The binder covered a largely hydrophobic surface of β-strands and connecting loops on its target, a segment of quinoprotein alcohol dehydrogenase (cytochrome c) from Pseudomonadota. Every complex described here was a computed model, and every binding outcome was predicted from it rather than measured.

Target sequence: MAYSPQTGLFYVPANEWSMDIWNEPVAYKKGAAYLGAGFTIKAIHDDHIGVLRAVDPATGKIVWENKNYAPLWGGVLTTAGGLIFYGTPEGFLKGVDAKTGKELWSFQTGTGIVAPPVTWEQDGEQMIAVTTGWGGAVPLWGGDVAKRVNYLEQGGSVWVFKLHKS

Starting minibinder, 83 residues: HSSFDSKAVAEAALRIWREMASGGSLDDEPAPLDISPDNLDFDVYLSVVEYEENDDGDTSDATLRVFDQDGNQLDEFEYVLDN

Predicted complex (target, then binder):
Amino acid sequence: MAYSPQTGLFYVPANEWSMDIWNEPVAYKKGAAYLGAGFTIKAIHDDHIGVLRAVDPATGKIVWENKNYAPLWGGVLTTAGGLIFYGTPEGFLKGVDAKTGKELWSFQTGTGIVAPPVTWEQDGEQMIAVTTGWGGAVPLWGGDVAKRVNYLEQGGSVWVFKLHKS
Amino acid sequence: HSSFDSKAVAEAALRIWREMASGGSLDDEPAPLDISPDNLDFDVYLSVVEYEENDDGDTSDATLRVFDQDGNQLDEFEYVLDN
Repeated sequence: MAYSPQTGLFYVPANEWSMDIWNEPVAYKKGAAYLGAGFTIKAIHDDHIGVLRAVDPATGKIVWENKNYAPLWGGVLTTAGGLIFYGTPEGFLKGVDAKTGKELWSFQTGTGIVAPPVTWEQDGEQMIAVTTGWGGAVPLWGGDVAKRVNYLEQGGSVWVFKLHKS
Repeated sequence: HSSFDSKAVAEAALRIWREMASGGSLDDEPAPLDISPDNLDFDVYLSVVEYEENDDGDTSDATLRVFDQDGNQLDEFEYVLDN
């Protein structure tokens, strides 16, 4: 969750899902996860699990929302220039208008983004970076989440975006 | 344009990668990015981090390769890191 003083809104990534849980005997298997319980994740909606919402804290009302087919785990970066950046498990880094939610920019990194974007200034240059890669967690969740992202390449790297000044 | 400073990019990528590996936190303050809808033009770089703990566990070797968005390798850096 992030706040923008420029818009006065909170930006809230949410996931609309449920989980079925059952007990399983724990057994050692090479390369398998050992949780002691079985579970699967069910989507509540056919068209999305993830939702990015802009919320007015004075009224509690949703000002806008952007649906995402897969869950949103990457967090949100607010900017002074009136943009919101966030990554998706599908591998997009998206830039949207903070007031309206309109997508103004995206870049496909090729693997999932499950950590928040970071920003810094270096020698007068404005920089954004995202770490890409799954860390193995999404396939272990199974169910509807795995179906929605299972085709994406798994890997780890850091994409760096330097704002080009004209 | 003159050459981009790929070492600065690699060092930033290494720092970010280490923060993630340690379960680090991120700032929730708004970024001072001066980006408008009419200026969404980025130079894009990929830093690939290869990381291996040494036998003693006291240090790790990291190799960082920096690529442009067309897949051309711009540079490669090696670091020895304390664990």

The binder's first helix lay across target Val118, Trp120, Val158 and Val160. A long loop then placed binder Leu33, Ile35 and Leu40 against a patch that included target Leu83, Phe85 and Ile128. The binder's first strand paired with the target's terminal strand through backbone hydrogen bonds, with binder Phe42 among target Trp105, Ile128, Phe161, Lys162 and Leu163. Each variant was made from, and compared with, the current lead, initially this design.

The V9L/D43H/L46F variant was predicted to bind about as well as the starting design. Leu9 in the helix still met target Val160, and Phe46 in the strand still met target Trp159. His43 gave up the salt bridge to target Lys162 but kept the backbone pairing and added packing against target His164. The lead was unchanged.

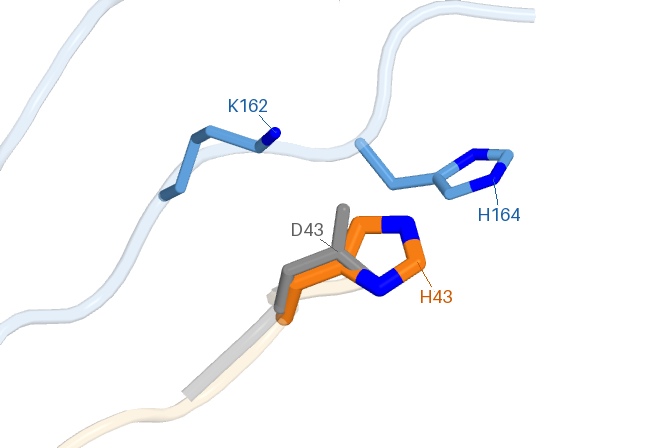
D43H is shown beside target Lys162 and His164, with the old side chain gray, the new one orange and target residues blue. Here and below, any dashes link polar atoms that lie close in one sampled model; the text follows the consensus of the predictions, so the two can differ.

For L40K/D41E/F42V, the predicted effect was strongly unfavorable. The variant could not be placed reliably on the target, so its contacts were unknown. Leu40 had rested on target Leu83, Leu104 and Trp105, and introducing a charge there while shrinking nearby Phe42 probably undermined the hydrophobic packing.

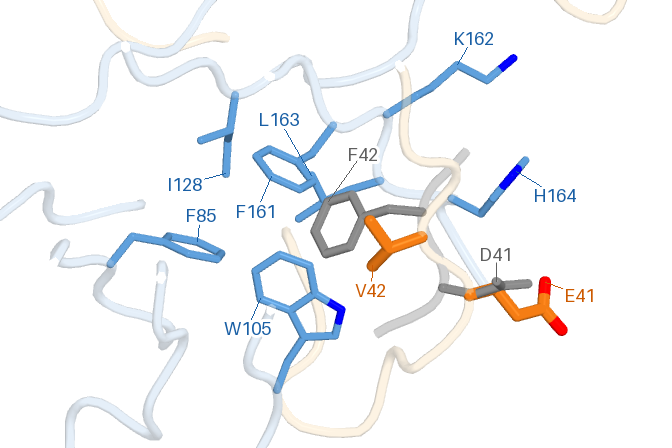
F42V and D41E are shown with target residues including Trp105, Phe161 and His164.

With A13Y/D34Y/S47F, modelled binding stayed level with the current lead. Tyr13 reached from the helix to target Val118, Trp120 and Ala129 and hydrogen-bonded to Thr131. Tyr34 added packing on target Ala80 and Gly81, and Phe47 on target Val158 and Val160. Binder Trp17, Met20 and Leu26 lost contacts, however, which may have offset these gains. The substitutions were not kept.

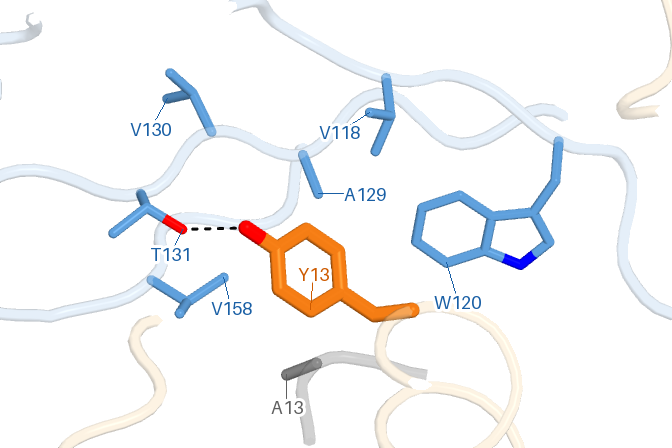
A13Y is shown near target Val118, Trp120, Thr131 and Val158, with the old binder laid onto the new pose.

The W17Y/D34Q/L40D complex was predicted to be less tight than that of the current lead, and no dependable arrangement emerged. Trp17 had lain against target Thr131, Gly156 and Val158. Its smaller replacement may have fitted less well, or Asp40 may have been costly to bury where leucine had been.

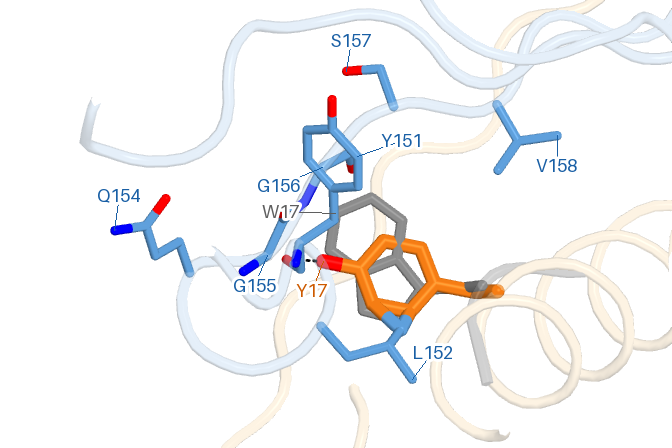
W17Y is shown with target residues including Gly155, Gly156 and Val158.

In the case of D43S, predicted binding was essentially unaffected, and the lead stood. Serine preserved the backbone pairing with target Lys162 and a hydrogen bond to target His164 but could not form the salt bridge. This single substitution suggested that the charge pair contributed little, as is common where water competes for both partners.

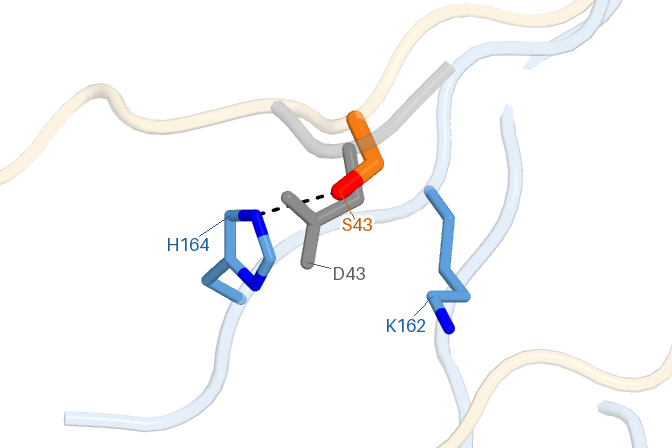
D43S is shown beside target Lys162 and His164.

The I35Y/F42I/D43V variant was predicted to bind far worse, and its position on the target was uncertain. Ile35 had fitted against target Phe85, Ile128 and Leu163, sharing the latter residues with binder Phe42. Enlarging one side chain while removing the other's ring plausibly disrupted this cluster, although no substitution could be blamed alone.

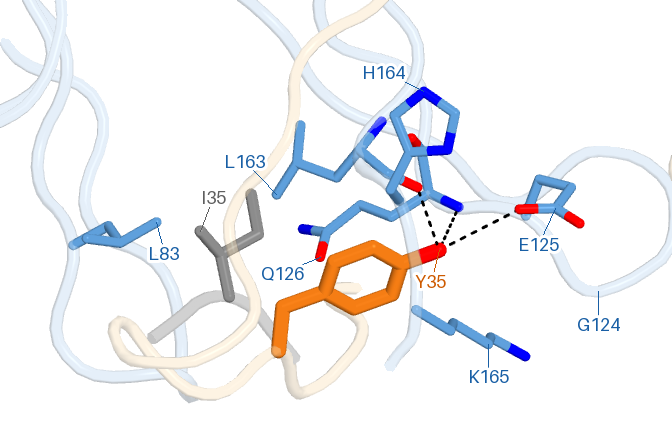
I35Y is shown with target residues including Leu83, Gln126 and Leu163.

The computed effect of F42L/L46P was unfavorable. Leu42 kept target Trp105, Phe161 and Leu163 and gained Phe85, but no longer reached Ile128 or Lys162. Pro46 still touched target Trp159, yet proline restricts the backbone and generally suits β-strands poorly. Either change could have accounted for the loss.

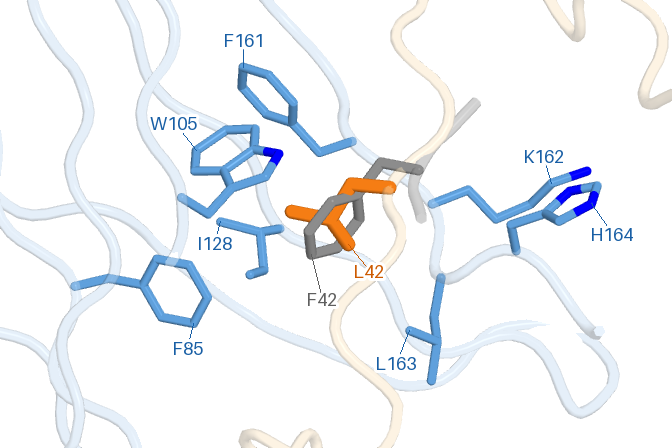
F42L is shown among target residues including Phe85, Trp105, Ile128 and Phe161.

With D41E/V49I, the binder was predicted to hold the target more tightly. The longer Glu41, just before the strand, added a hydrogen bond to target His164 while retaining its backbone pairing. Farther along, Ile49 formed a backbone hydrogen bond with target Gly156, where valine had made no steady contact. The paired stretch thus appeared better secured at both ends, and this variant became the current lead.

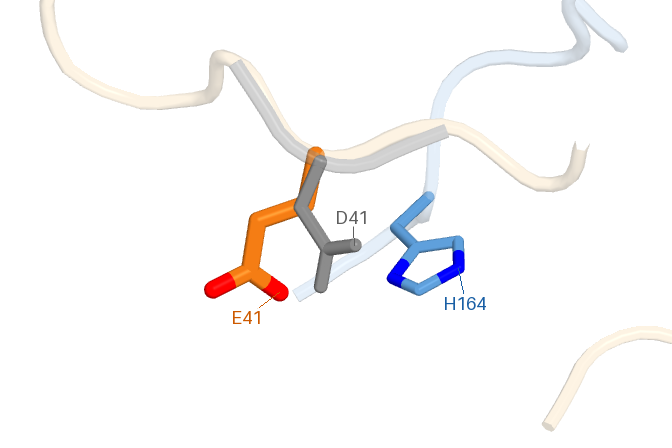
D41E is shown beside target His164.

The S47V complex was predicted to be tighter than that of the current lead. Val47 made the same backbone pairing with target Val158 as serine had, and the only new contact was distant, between binder Ala8 and target Gln122. The local contacts therefore did not explain the gain, though a β-branched residue may have steadied the strand. Val47 was carried forward.

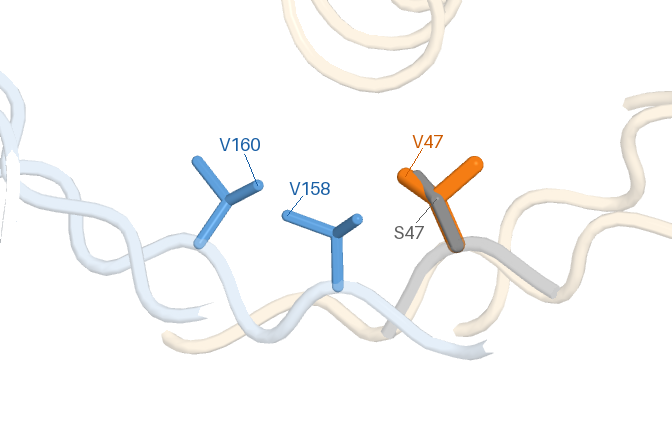
S47V is shown beside target Val158 and Val160.

As for E53P, predicted binding was about the same. Neither glutamate nor proline made lasting contact with the target this far along the strand. Binder Ile35 gained packing on target Gln126 without evident benefit, and Glu53 stayed.

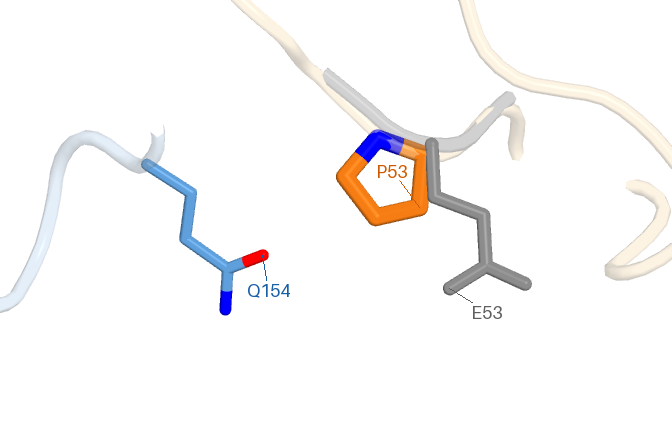
E53P is shown with target Gln154.

The V9I variant was expected to bind about as well as the current lead. Isoleucine rested on target Val160, as valine and leucine had, so its extra carbon found no new partner. Elsewhere, binder Asp43 lost its salt bridge and Trp17 its contact with target Gly156, at no clear cost. Val9 was retained.

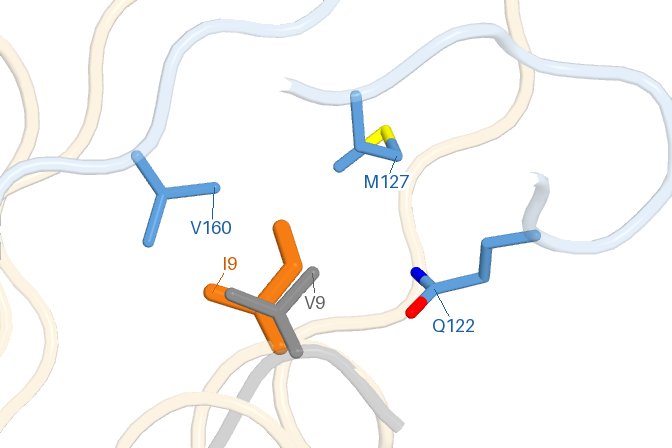
V9I is shown with target Gln122, Met127 and Val160.

For F42Y/D43H, the predicted effect was unfavorable. Tyr42 hydrogen-bonded to target Trp105 but lost packing on Ile128 and Lys162, while His43 lost its packing and salt bridge with that same lysine. Since His43 had been tolerated in an earlier combination, tyrosine was the likelier cause, its hydroxyl perhaps fitting poorly in a nonpolar pocket.

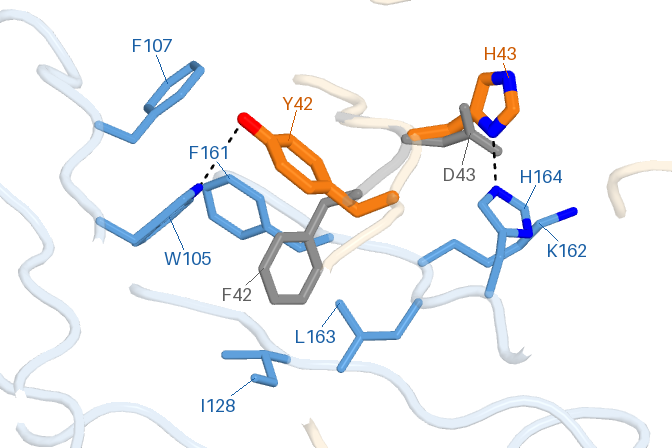
F42Y and D43H are shown with target residues including Trp105, Ile128, Lys162 and His164.

With I16H/W17R/D34Y, modelled binding became looser. His16 gained a hydrogen bond to target Thr131 but lost isoleucine's contact with target Trp120. Arg17 touched target Gly156 but no longer covered Gly155. Tyr34, which added packing on target Ala80, had appeared earlier in a neutral variant, so the more polar helix face was the more probable cause.

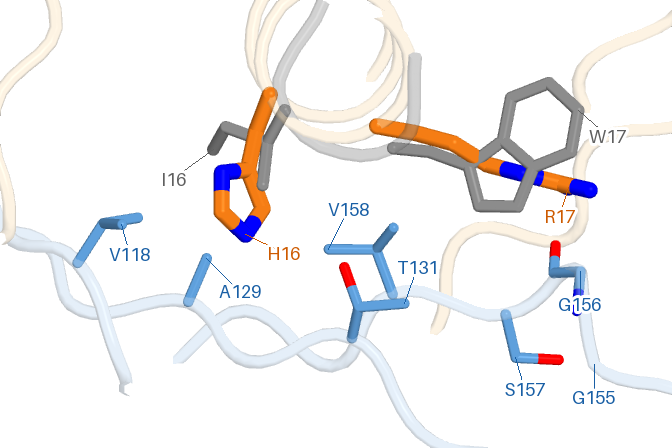
I16H and W17R are shown with target residues including Val118, Thr131, Gly155 and Gly156.

The L46F/E52D complex was predicted to be less tight than that of the current lead. Phe46 kept the contact with target Trp159, the shorter Asp52 lost a glancing contact with target Gln154, and binder Trp17 slipped off target Gly156. These small changes did not clearly explain the result, particularly as Phe46 had been tolerated before.

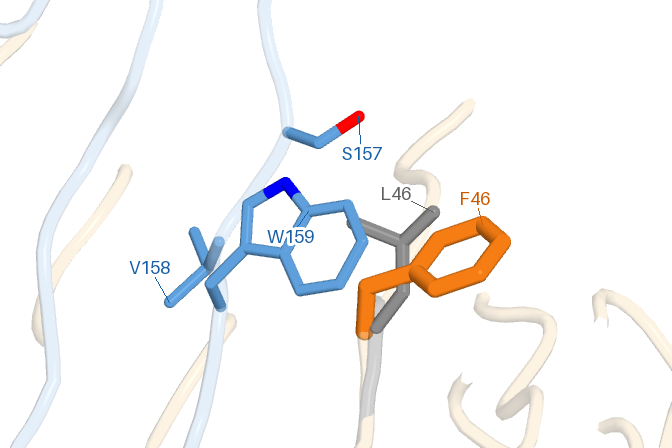
L46F is shown beside target Ser157, Val158 and Trp159.

In the case of G23Y/P30D/L33P, all in the long loop, predicted binding improved. Tyr23 only grazed target Pro117 and Val118, and Asp30 made no steady contact. Pro33 kept leucine's partners and added target Leu77. Binder Gly24, Ser25 and Leu26 now hydrogen-bonded to the backbone of target Thr119, although Met20 and Asp34 lost contacts. Together the substitutions seemed to have resettled the loop along a target strand, and all were carried forward.

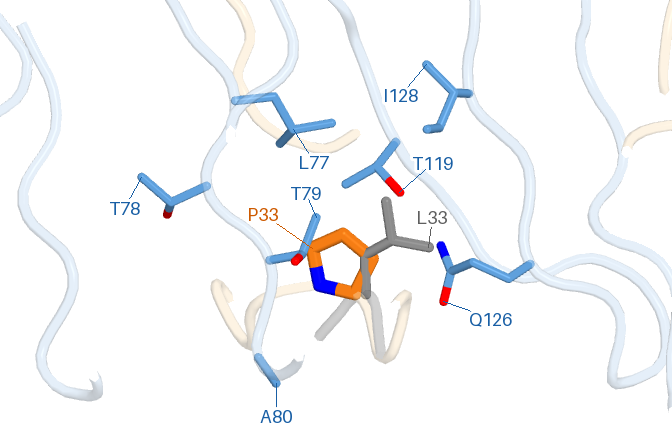
L33P is shown with target residues including Leu77, Thr79, Thr119 and Gln126.

The S25V/L26P/E41D variant was predicted to bind worse. The hydrogen bonds from binder residues 24 to 26 to target Thr119 disappeared, as did Leu26's packing on target Val118 and Trp120. Valine lacks serine's hydroxyl and proline lacks a backbone NH, which probably helped release this segment. Asp41 also lost the extra hydrogen bond to target His164.

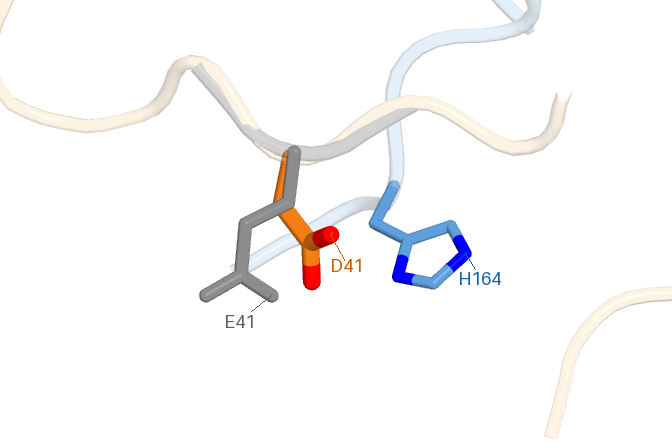
E41D is shown beside target His164.

The computed effect of P33N was unfavorable. Asparagine added a hydrogen bond to target Thr119 but lost contact with target Leu77, and neighboring binder Pro32 came away from target Thr79 and Ala80. The nonpolar packing and stiffness of proline were apparently worth more than the new polar bond.

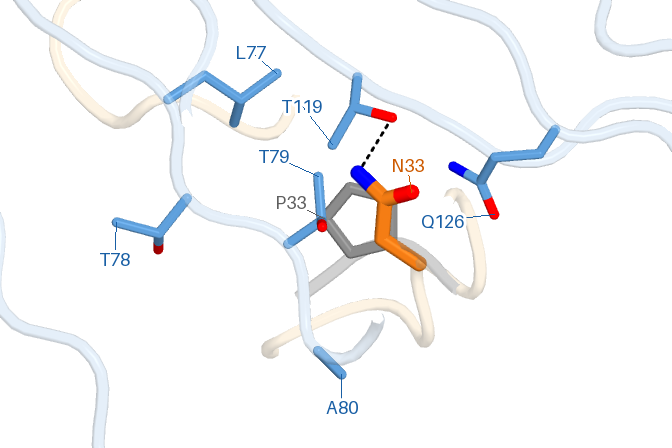
P33N is shown with target residues including Leu77, Thr79, Ala80 and Thr119.

With I35V/E41D, the binder was predicted to hold the target more loosely. Val35 retained target Leu83 and Phe85 but lost packing on Thr79, Gln126, Ile128 and Leu163, along with its backbone hydrogen bonds. Asp41 kept the same kinds of contact with target His164 as glutamate, which pointed to the shortened side chain at position 35 as the likelier cause.

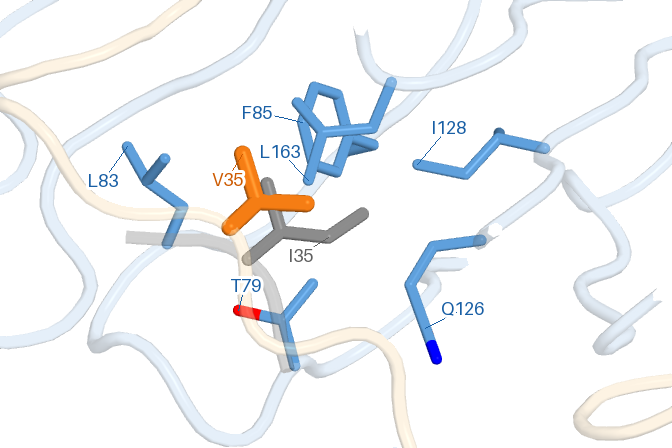
I35V is shown among target residues including Leu83, Phe85, Ile128 and Leu163.

The best design overall carried G23Y/P30D/L33P/D41E/S47V/V49I. It was predicted to bind far better than the starting design, with a confidently modelled interface.

Final sequence: HSSFDSKAVAEAALRIWREMASYGSLDDEDAPPDISPDNLEFDVYLVVIEYEENDDGDTSDATLRVFDQDGNQLDEFEYVLDN

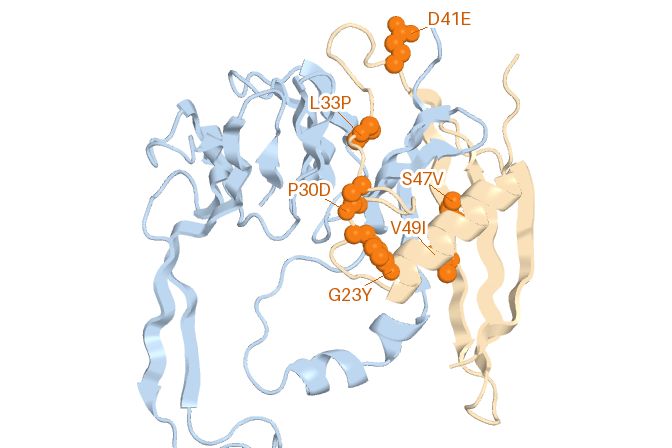
The whole final complex is shown with the target pale blue, the binder pale orange and the side chains that differ from the start as orange spheres.

For this target, the predictions favored a binder that combined backbone pairing with closely fitted hydrophobic side chains. Binder residues 41 to 51 ran along target His164 to Gln154, best served by valine at 47 and by Glu41 together with Ile49. The patch around target Phe85, Trp105, Ile128 and Leu163 appeared to want phenylalanine at binder position 42, isoleucine at 35 and leucine at 40, although these were varied only in combinations. The helix did best with nonpolar Ile16 and Trp17, and the loop with proline at 33 and residues 24 to 26 free to bond with target Thr119.

The changes to avoid, by the same predictions, were charge at binder position 40, smaller or hydroxylated replacements at 42, a different size at 35, polar residues at 16 and 17, and proline at 26 or 46. Positions 9 and 43 were more forgiving. Added bulk or a new side-chain hydrogen bond offered little predicted benefit when it came at the expense of existing packing.